A lysine sits in a loop of this target, and a binder can approach it in two ways: with negative charge for its charged end, or with greasy side chains for its long carbon chain. Which does the site reward, and where? The target is the dual OB-containing domain-containing protein from Gammaproteobacteria, and the binder is a minibinder of 93 residues. The structures and outcomes discussed here all come from computer prediction; none has been measured in a laboratory.

Target sequence: MPLITFIVLAKSIKHKKFCIAGKRFSNGTIGEWIRPVNATDSNSDALTYNDIEYSNNQRPELFHITSFSYLKKTPHEIQCENYSIDTSFYWRKSGVFNKLNINQLLDNPQNLWYNNFSSYNGENDRFPIALVKRPMQSLYFVNVCNLKIRVKRECIDFGNDLKRFRGFFTYNGINYGLIITDPKIYSAYGQQKEDTYDFGDCYITFSTAPHTDEYCYKFITAIIK

Starting binder sequence: MSNKEKLELFDEMMDSDDYPDSVLGLNAEEVQEKVDELKKKGETTLKDKNGEFIVKVKQKFSDKEVEGFLVETEKGEELVLFVFDNLLFKKIL

Predicted starting complex, target first:
């Protein structure tokens, strides 16, 4: 039964399911991005609460060194890192990556994917799926300076009064304003007034995923200080 | 409302676009402290965008994924609190 061991660098929640990603970790060597998926539902590749369980009712968190059994590599058009999990087996924690070595995990992309496409409330936060040249990495781990977090009720003009969290920053001379999907930010800022807050220097896991409007959106999936 | 129905309410909330707005601004340690107070004292103080308020436990319920508390505010308003993956959620009934 094939196993993958990786360092968890993203864990987000949607519809009581999880998106988890990280970098392969084998014999002390940090490798490529790994995105475990559940391939049993044609409508969703997200992982269930039970899918990601260690046998003791505990689950992965950021920086866990964890292993899962997989059936096959299942690249998606824009997410080349996907492996379908074998849901018959528990995941296993073998350790915690030492945060003093966090710089070993960094990527150094010139750009965060394709730019010059912005949603109404974002900045360089999406790109047309038609522009994608394969294969494309769907994940980056990057050091960001002077992150600002905007808490704002977006879509009021469309009859929707939902609080949204966006991170604003400059990377390699390009300004970004991306949706935050990190649950820890929801916890930290969920009861704060609408405003823009100085967060400062941090490490960020960025991800991108396709949407039915034929754009890929860019997300801040984990923020680490 | 039955315990099954309350758990289904959480599923509906998590399937909606309202999920981020339902999360109370607590870190995992603070969530555990509030949960311990609800279990031990039958009440705790919570805070949302409108300020601080006290809730008193009327009922506890759970499944394998979610721990829940039916609570009542000082003004008699009923709320359901849910704990899922170290986050604390609030839903007004």

The lysine is K16 of the target. In the starting model, the binder surrounds it with F10, D11 and M14 from its first helix, E65 from a loop and F84 from a strand. D11 and E65 form salt bridges with it, while F10, M14 and F84 lie against it. A second cluster forms around target Y186, in a helix, where binder Y19, P20 and V23 make contact. Nearby are two positive target residues, R153 and K163. We now change the binder one residue at a time. Each candidate is compared with the working design, which is replaced only when a candidate is predicted to be better.

## Y19F

Problem: Binder Y19, in helix 2, lies against target I13 and Y186. The replacement Y19F keeps the aromatic ring and removes its hydroxyl group. Is the Y19F variant predicted to improve on the working design for binding the target?

Solution: No, it is predicted to be on par, so Y19 stays. F19 still rests on Y186 but no longer on I13, and K49 elsewhere in the binder loses its backbone hydrogen bond to Q191. The retained ring probably matters more here than the hydroxyl.

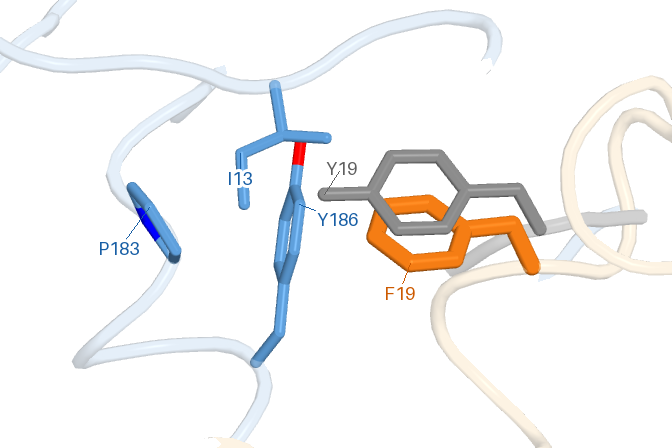
Y19F in close-up, with the old side chain gray, the new one orange, and target residues I13, P183 and Y186 blue. Throughout, dashed lines are the polar contacts of just the one model drawn; some don't hold up in repeat predictions, and the text doesn't count them.

## F84L

Problem: Binder F84, in strand 4, touches four target residues at once: I13, K16, F18 and Y49. F84L offers a side chain that is still greasy but has no ring. Is complex formation with the target predicted to be favoured or disfavoured by F84L?

Solution: Disfavoured, and strongly, according to the prediction. The working design is unchanged. The model finds no binding arrangement it trusts, so there are no new contacts to read. A likely reason is the loss of a broad, flat aromatic surface that leucine cannot replace.

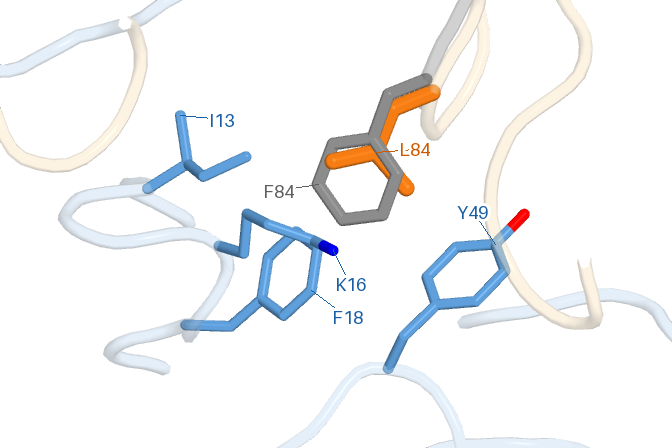
F84L in close-up, with target residues I13, K16, F18 and Y49.

## M14D

Problem: Binder M14, in helix 1, lies along target K16. M14D swaps this greasy side chain for a short, negative one, facing a positive lysine. Would you expect M14D to damage the predicted interface between this binder and the target?

Solution: Yes, predicted binding suffers badly, and M14 stays. Again the model commits to no placement of the binder, so we cannot see whether D14 would reach K16. Opposite charge alone apparently does not make up for the lost nonpolar bulk.

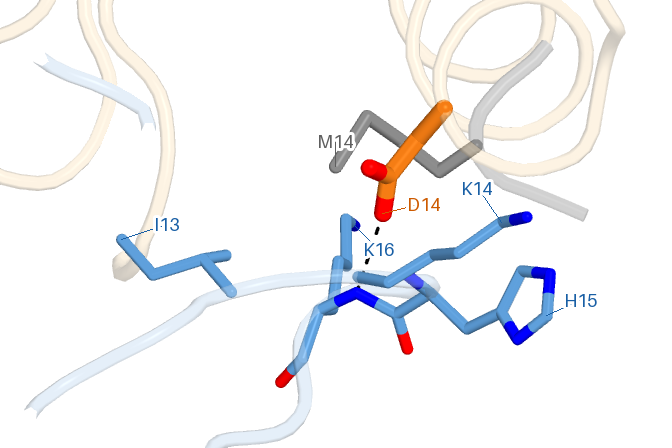
M14D in close-up, with target residues I13, K14, H15 and K16.

## Y19W

Problem: Return to binder Y19, which touches target I13 and Y186. Y19W installs a larger aromatic system. Tell me plainly: does the prediction say Y19W helps or harms binding?

Solution: It helps, and W19 enters the working design. The new side chain keeps both contacts, I13 and Y186. Elsewhere, binder D17 gains a salt bridge with target R164, while K49 loses its backbone hydrogen bond to Q191. The larger aromatic surface plausibly suits this greasy patch better, though the changes elsewhere may contribute.

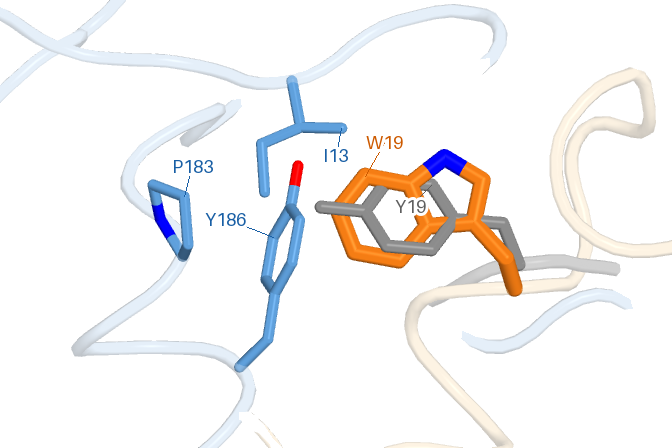
Y19W in close-up, with target residues I13, P183 and Y186.

## F84A

Problem: Binder F84 still spans target I13, K16, F18 and Y49. F84A cuts the side chain back to a single methyl group. Is the F84A variant predicted to be an improvement over the working design?

Solution: No, it is predicted to be a large step backward, and F84 is kept. The model offers no dependable pose. Alanine removes nearly all the surface that phenylalanine presented to those four residues, which is probably why the loss is so large.

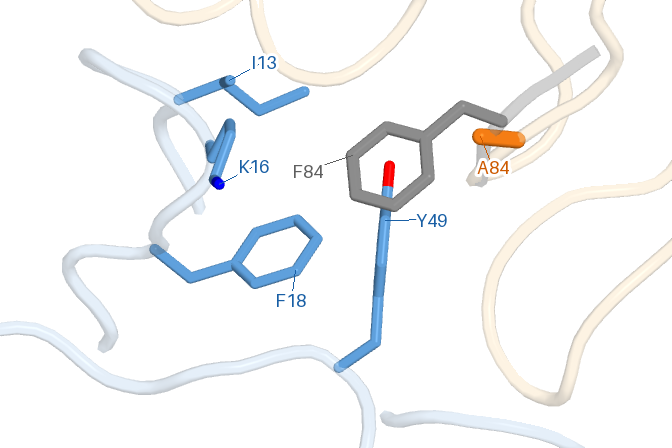
F84A in close-up, with target residues I13, K16, F18 and Y49.

## D15R

Problem: Binder D15, in helix 1, meets target H15 through two hydrogen bonds, one from its backbone and one from its side chain. D15R replaces a short negative side chain with a long positive one. Is complex formation predicted to be favoured or disfavoured by D15R?

Solution: Disfavoured, by a plain margin in the prediction, so D15 remains. R15 makes only marginal contact with H15, and both hydrogen bonds are gone. The added length and positive charge are likely a poor match for this spot, with target K16 next door.

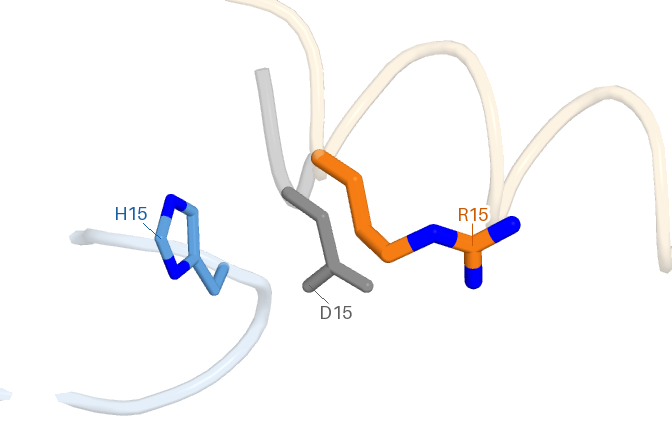
D15R in close-up, with target residue H15.

## D21E

Problem: Binder D21, in helix 2, forms salt bridges with target R153 and K163 and also lies against K163. D21E keeps the negative charge and lengthens the side chain by one carbon. Does D21E damage the predicted interface?

Solution: No, it is predicted to benefit binding, and E21 joins the working design. E21 keeps the salt bridge with R153 and the contact with K163, though the salt bridge with K163 is no longer seen. Its backbone now hydrogen-bonds to Q191. The longer acid may simply suit its two positive neighbours better.

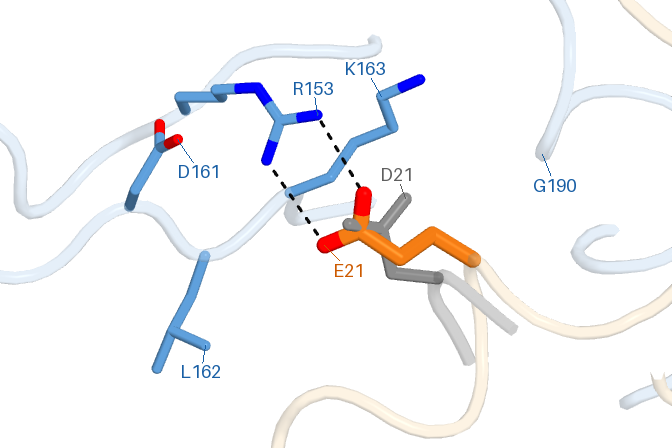
D21E in close-up, with target residues R153, D161, L162, K163 and G190.

## K49I

Problem: Binder K49, in a loop, now has only slight contact with target Q191. In the starting model it also stood close to R153, another positive charge. K49I puts a greasy, uncharged side chain there. Does K49I help or harm predicted binding?

Solution: It helps, and I49 is carried forward. I49 lies against Q191 and K193, and its backbone hydrogen-bonds to Q191. In exchange, the backbone hydrogen bonds from binder L24 and L26 to target S187 disappear. A plausible reason for the gain is that a positive side chain is unwelcome beside so many positive target residues.

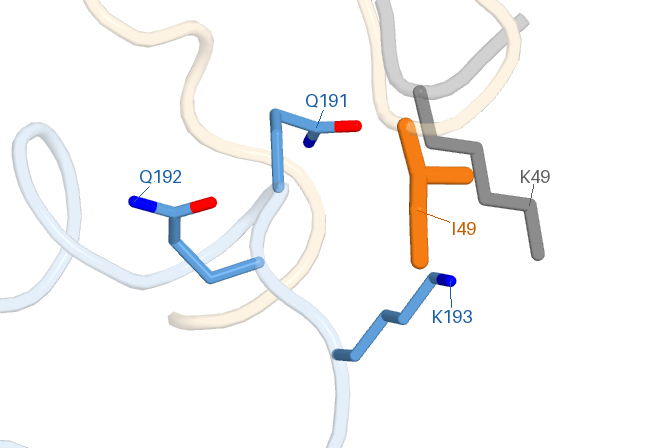
K49I in close-up, with target residues Q191, Q192 and K193.

## L9K

Problem: Binder L9, in helix 1, has no steady contact with the target. L9K turns a greasy side chain into a charged one. Is the L9K variant predicted to improve on the working design?

Solution: No, it is predicted to fall far behind, and L9 stays. K9 does not contact the target either, yet the whole binder shifts: P20 leaves F165 and L24 leaves Q191. The contacts do not say why. Leucine may help hold the binder's own fold together, a role for which lysine is poorly suited.

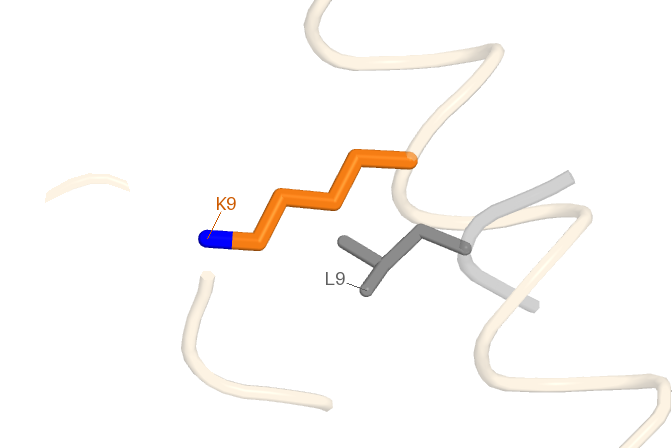
L9K in close-up, with the old binder laid onto the new pose and no target residue near enough to draw.

## P20I

Problem: Binder P20, in helix 2, lies against target F165 and Y186. P20I keeps the position greasy but exchanges proline's rigid ring for a branched, flexible side chain. Is complex formation predicted to be favoured or disfavoured by P20I?

Solution: Disfavoured, and strongly, so P20 remains. Yet I20 touches the same two residues, and new hydrogen bonds appear elsewhere: D15 to H15, E21 to the backbone of K163, and L24 to S187. The contacts therefore do not explain the result. One possibility is that proline's stiffness helps the binder hold its shape.

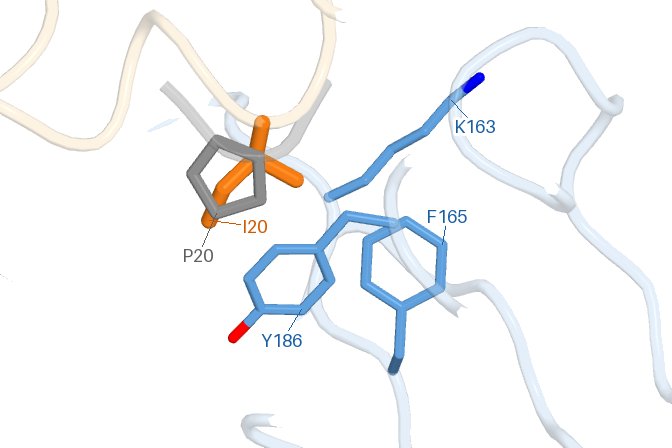
P20I in close-up, with target residues K163, F165 and Y186.

## K6Y

Problem: Binder K6, in helix 1, has no steady contact with the target. K6Y exchanges a positive side chain for an aromatic one. Does K6Y damage the predicted interface?

Solution: No, predicted binding holds, at about the same level. With no gain to keep, K6 stays. Y6 finds no steady partner on the target either, which fits the lack of effect.

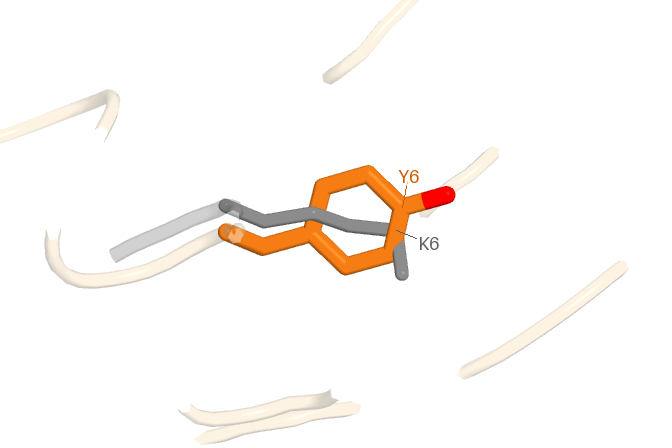
K6Y in close-up, with no target residue near enough to draw.

## M14K

Problem: Binder M14 still lies along target K16. M14K keeps a long side chain but ends it in a positive charge. Does M14K help or harm predicted binding?

Solution: It harms it, by a large margin, and the working design keeps M14. The model cannot settle on a pose, so no new contacts can be described. Placing a positive charge next to K16 probably brings repulsion where methionine offered a neutral, greasy surface.

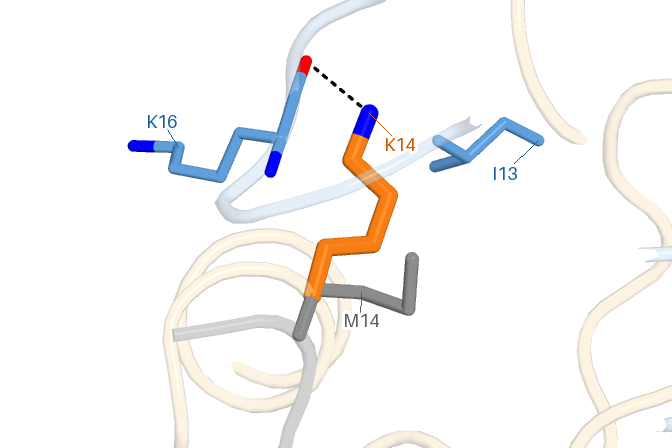
M14K in close-up, with target residues I13 and K16.

## E21D

Problem: Binder E21 forms a salt bridge with target R153, lies against K163 and makes a backbone hydrogen bond to Q191. E21D shortens the side chain by one carbon, now with W19 and I49 in place. Is the E21D variant predicted to be an improvement over the working design?

Solution: No, it is predicted to be a step backward, and E21 stays. D21 keeps the salt bridge and the backbone hydrogen bond but loses K163. Nearby, P20 leaves F165 and V23 leaves Y186. The shorter acid probably reaches its positive neighbours less well.

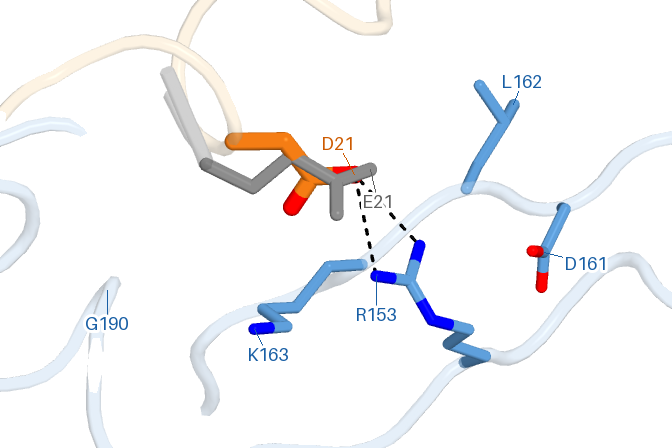
E21D in close-up, with target residues R153, D161, L162, K163 and G190.

## F10Q

Problem: Binder F10, in helix 1, lies against target K16. F10Q substitutes a polar, uncharged side chain without a ring. Is complex formation predicted to be favoured or disfavoured by F10Q?

Solution: Disfavoured, and strongly, so F10 is kept. No trustworthy pose emerges, and the fate of the K16 contact remains unknown. Glutamine lacks the greasy aromatic surface of phenylalanine, which is the likeliest cause.

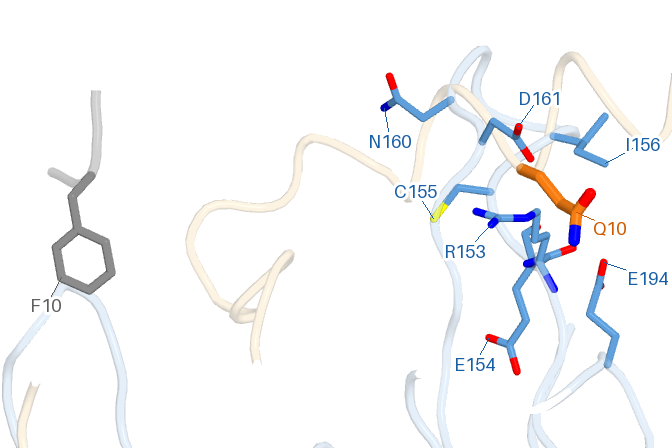
F10Q in close-up, laid onto the earlier design's pose, with target residues R153, E154, C155, I156, N160, D161 and E194.

## V23A

Problem: Binder V23, in a loop, lies against target Y186 and S187, and its backbone hydrogen-bonds to Q191. V23A trims the side chain to a methyl group. Does V23A damage the predicted interface?

Solution: Yes, predicted binding suffers badly, and V23 stays. A23 keeps S187 and the backbone hydrogen bond but loses Y186. Around it, W19 trades I13 for P183, while L24 leaves Q191 and gains a backbone hydrogen bond to S187. Alanine is probably too small to fill the space beside Y186.

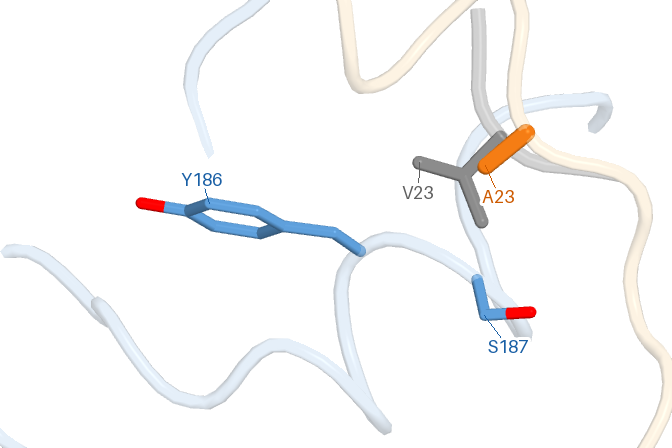
V23A in close-up, with target residues Y186 and S187.

## L26A

Problem: Binder L26, in the same loop, only grazes target S187. L26A also trims a greasy side chain to a methyl group. Does L26A help or harm predicted binding?

Solution: It helps, and A26 becomes part of the working design. A26 now sits against P183 and K184, although V23 loses its backbone hydrogen bond to Q191. The smaller side chain may let the loop settle closer to the target.

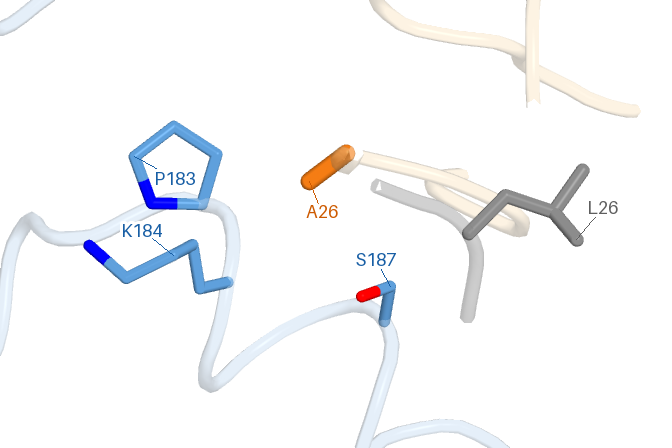
L26A in close-up, with the old binder laid onto the new pose and target residues P183, K184 and S187.

## D15N

Problem: Binder D15 now holds target H15 by a side-chain hydrogen bond. D15N keeps nearly the same size and removes the negative charge. Is the D15N variant predicted to be an improvement over the working design?

Solution: No, it is predicted to be on par, so D15 stays. N15 makes only faint contact with H15, and the hydrogen bond is gone. That bond seems to contribute little to the prediction, and a short, neutral side chain is tolerated.

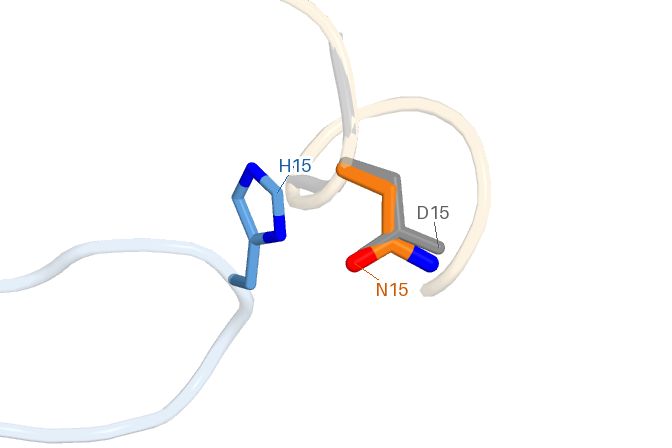
D15N in close-up, with target residue H15.

## D48L

Problem: Binder D48, in a loop, has only slight contact with target Q191. D48L exchanges a negative charge for a greasy side chain. Is complex formation predicted to be favoured or disfavoured by D48L?

Solution: Neither; predicted formation is essentially unaffected, and D48 is retained. L48 touches Q191 no more firmly. Nearby, E21 gains a hydrogen bond to the backbone of K163, and I49 regains its contact and backbone hydrogen bond with Q191. Why these gains bring no predicted benefit is not clear from the contacts.

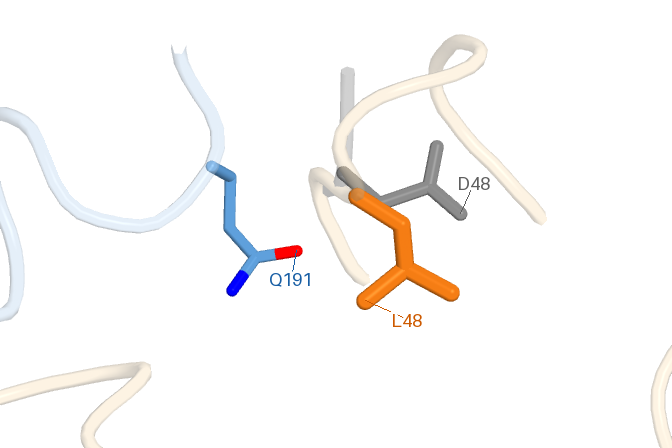
D48L in close-up, with target residue Q191.

## The final design

The best design carries four replacements, Y19W + D21E + K49I + L26A, and is predicted to be far better than the start.

Final binder sequence: MSNKEKLELFDEMMDSDDWPESVLGANAEEVQEKVDELKKKGETTLKDINGEFIVKVKQKFSDKEVEGFLVETEKGEELVLFVFDNLLFKKIL

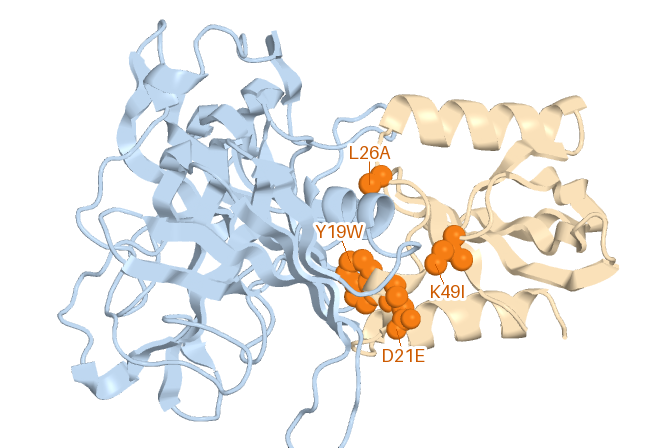
The whole final complex, with the target pale blue, the binder pale orange, and the side chains that differ from the start shown as orange spheres.

## What this target wants from a binder

Around target K16, the predictions favor greasy side chains at binder positions 10, 14 and 84. Phenylalanine at 84 outperforms both leucine and alanine, which points to a need for an aromatic ring. Methionine at 14 outperforms either charge, and phenylalanine at 10 outperforms glutamine. Negative charge still has a place beside these residues: D11 and E65 form salt bridges with K16, and D85 does so with K11, though none of the three was varied.

Around target Y186, the predictions favor a large aromatic residue at 19, with tryptophan ahead of tyrosine, and tyrosine level with phenylalanine. They also favor valine over alanine at 23 and proline over isoleucine at 20, the latter for reasons the contacts leave open. At 21, facing R153 and K163, glutamate is preferred to aspartate in both directions of the exchange. Isoleucine is preferred to lysine at 49, and alanine to leucine at 26, so more bulk is not always better.

What should be avoided? The predictions speak against polar or charged replacements at 10 and 14, smaller side chains at 23 and 84, and a long positive one at 15, where aspartate and asparagine are equivalent. Positions 6 and 48 tolerated the one change each received. Position 9 is a warning: it has no steady contact with the target, yet lysine there is predicted to be very costly. A residue can matter to binding without touching the partner.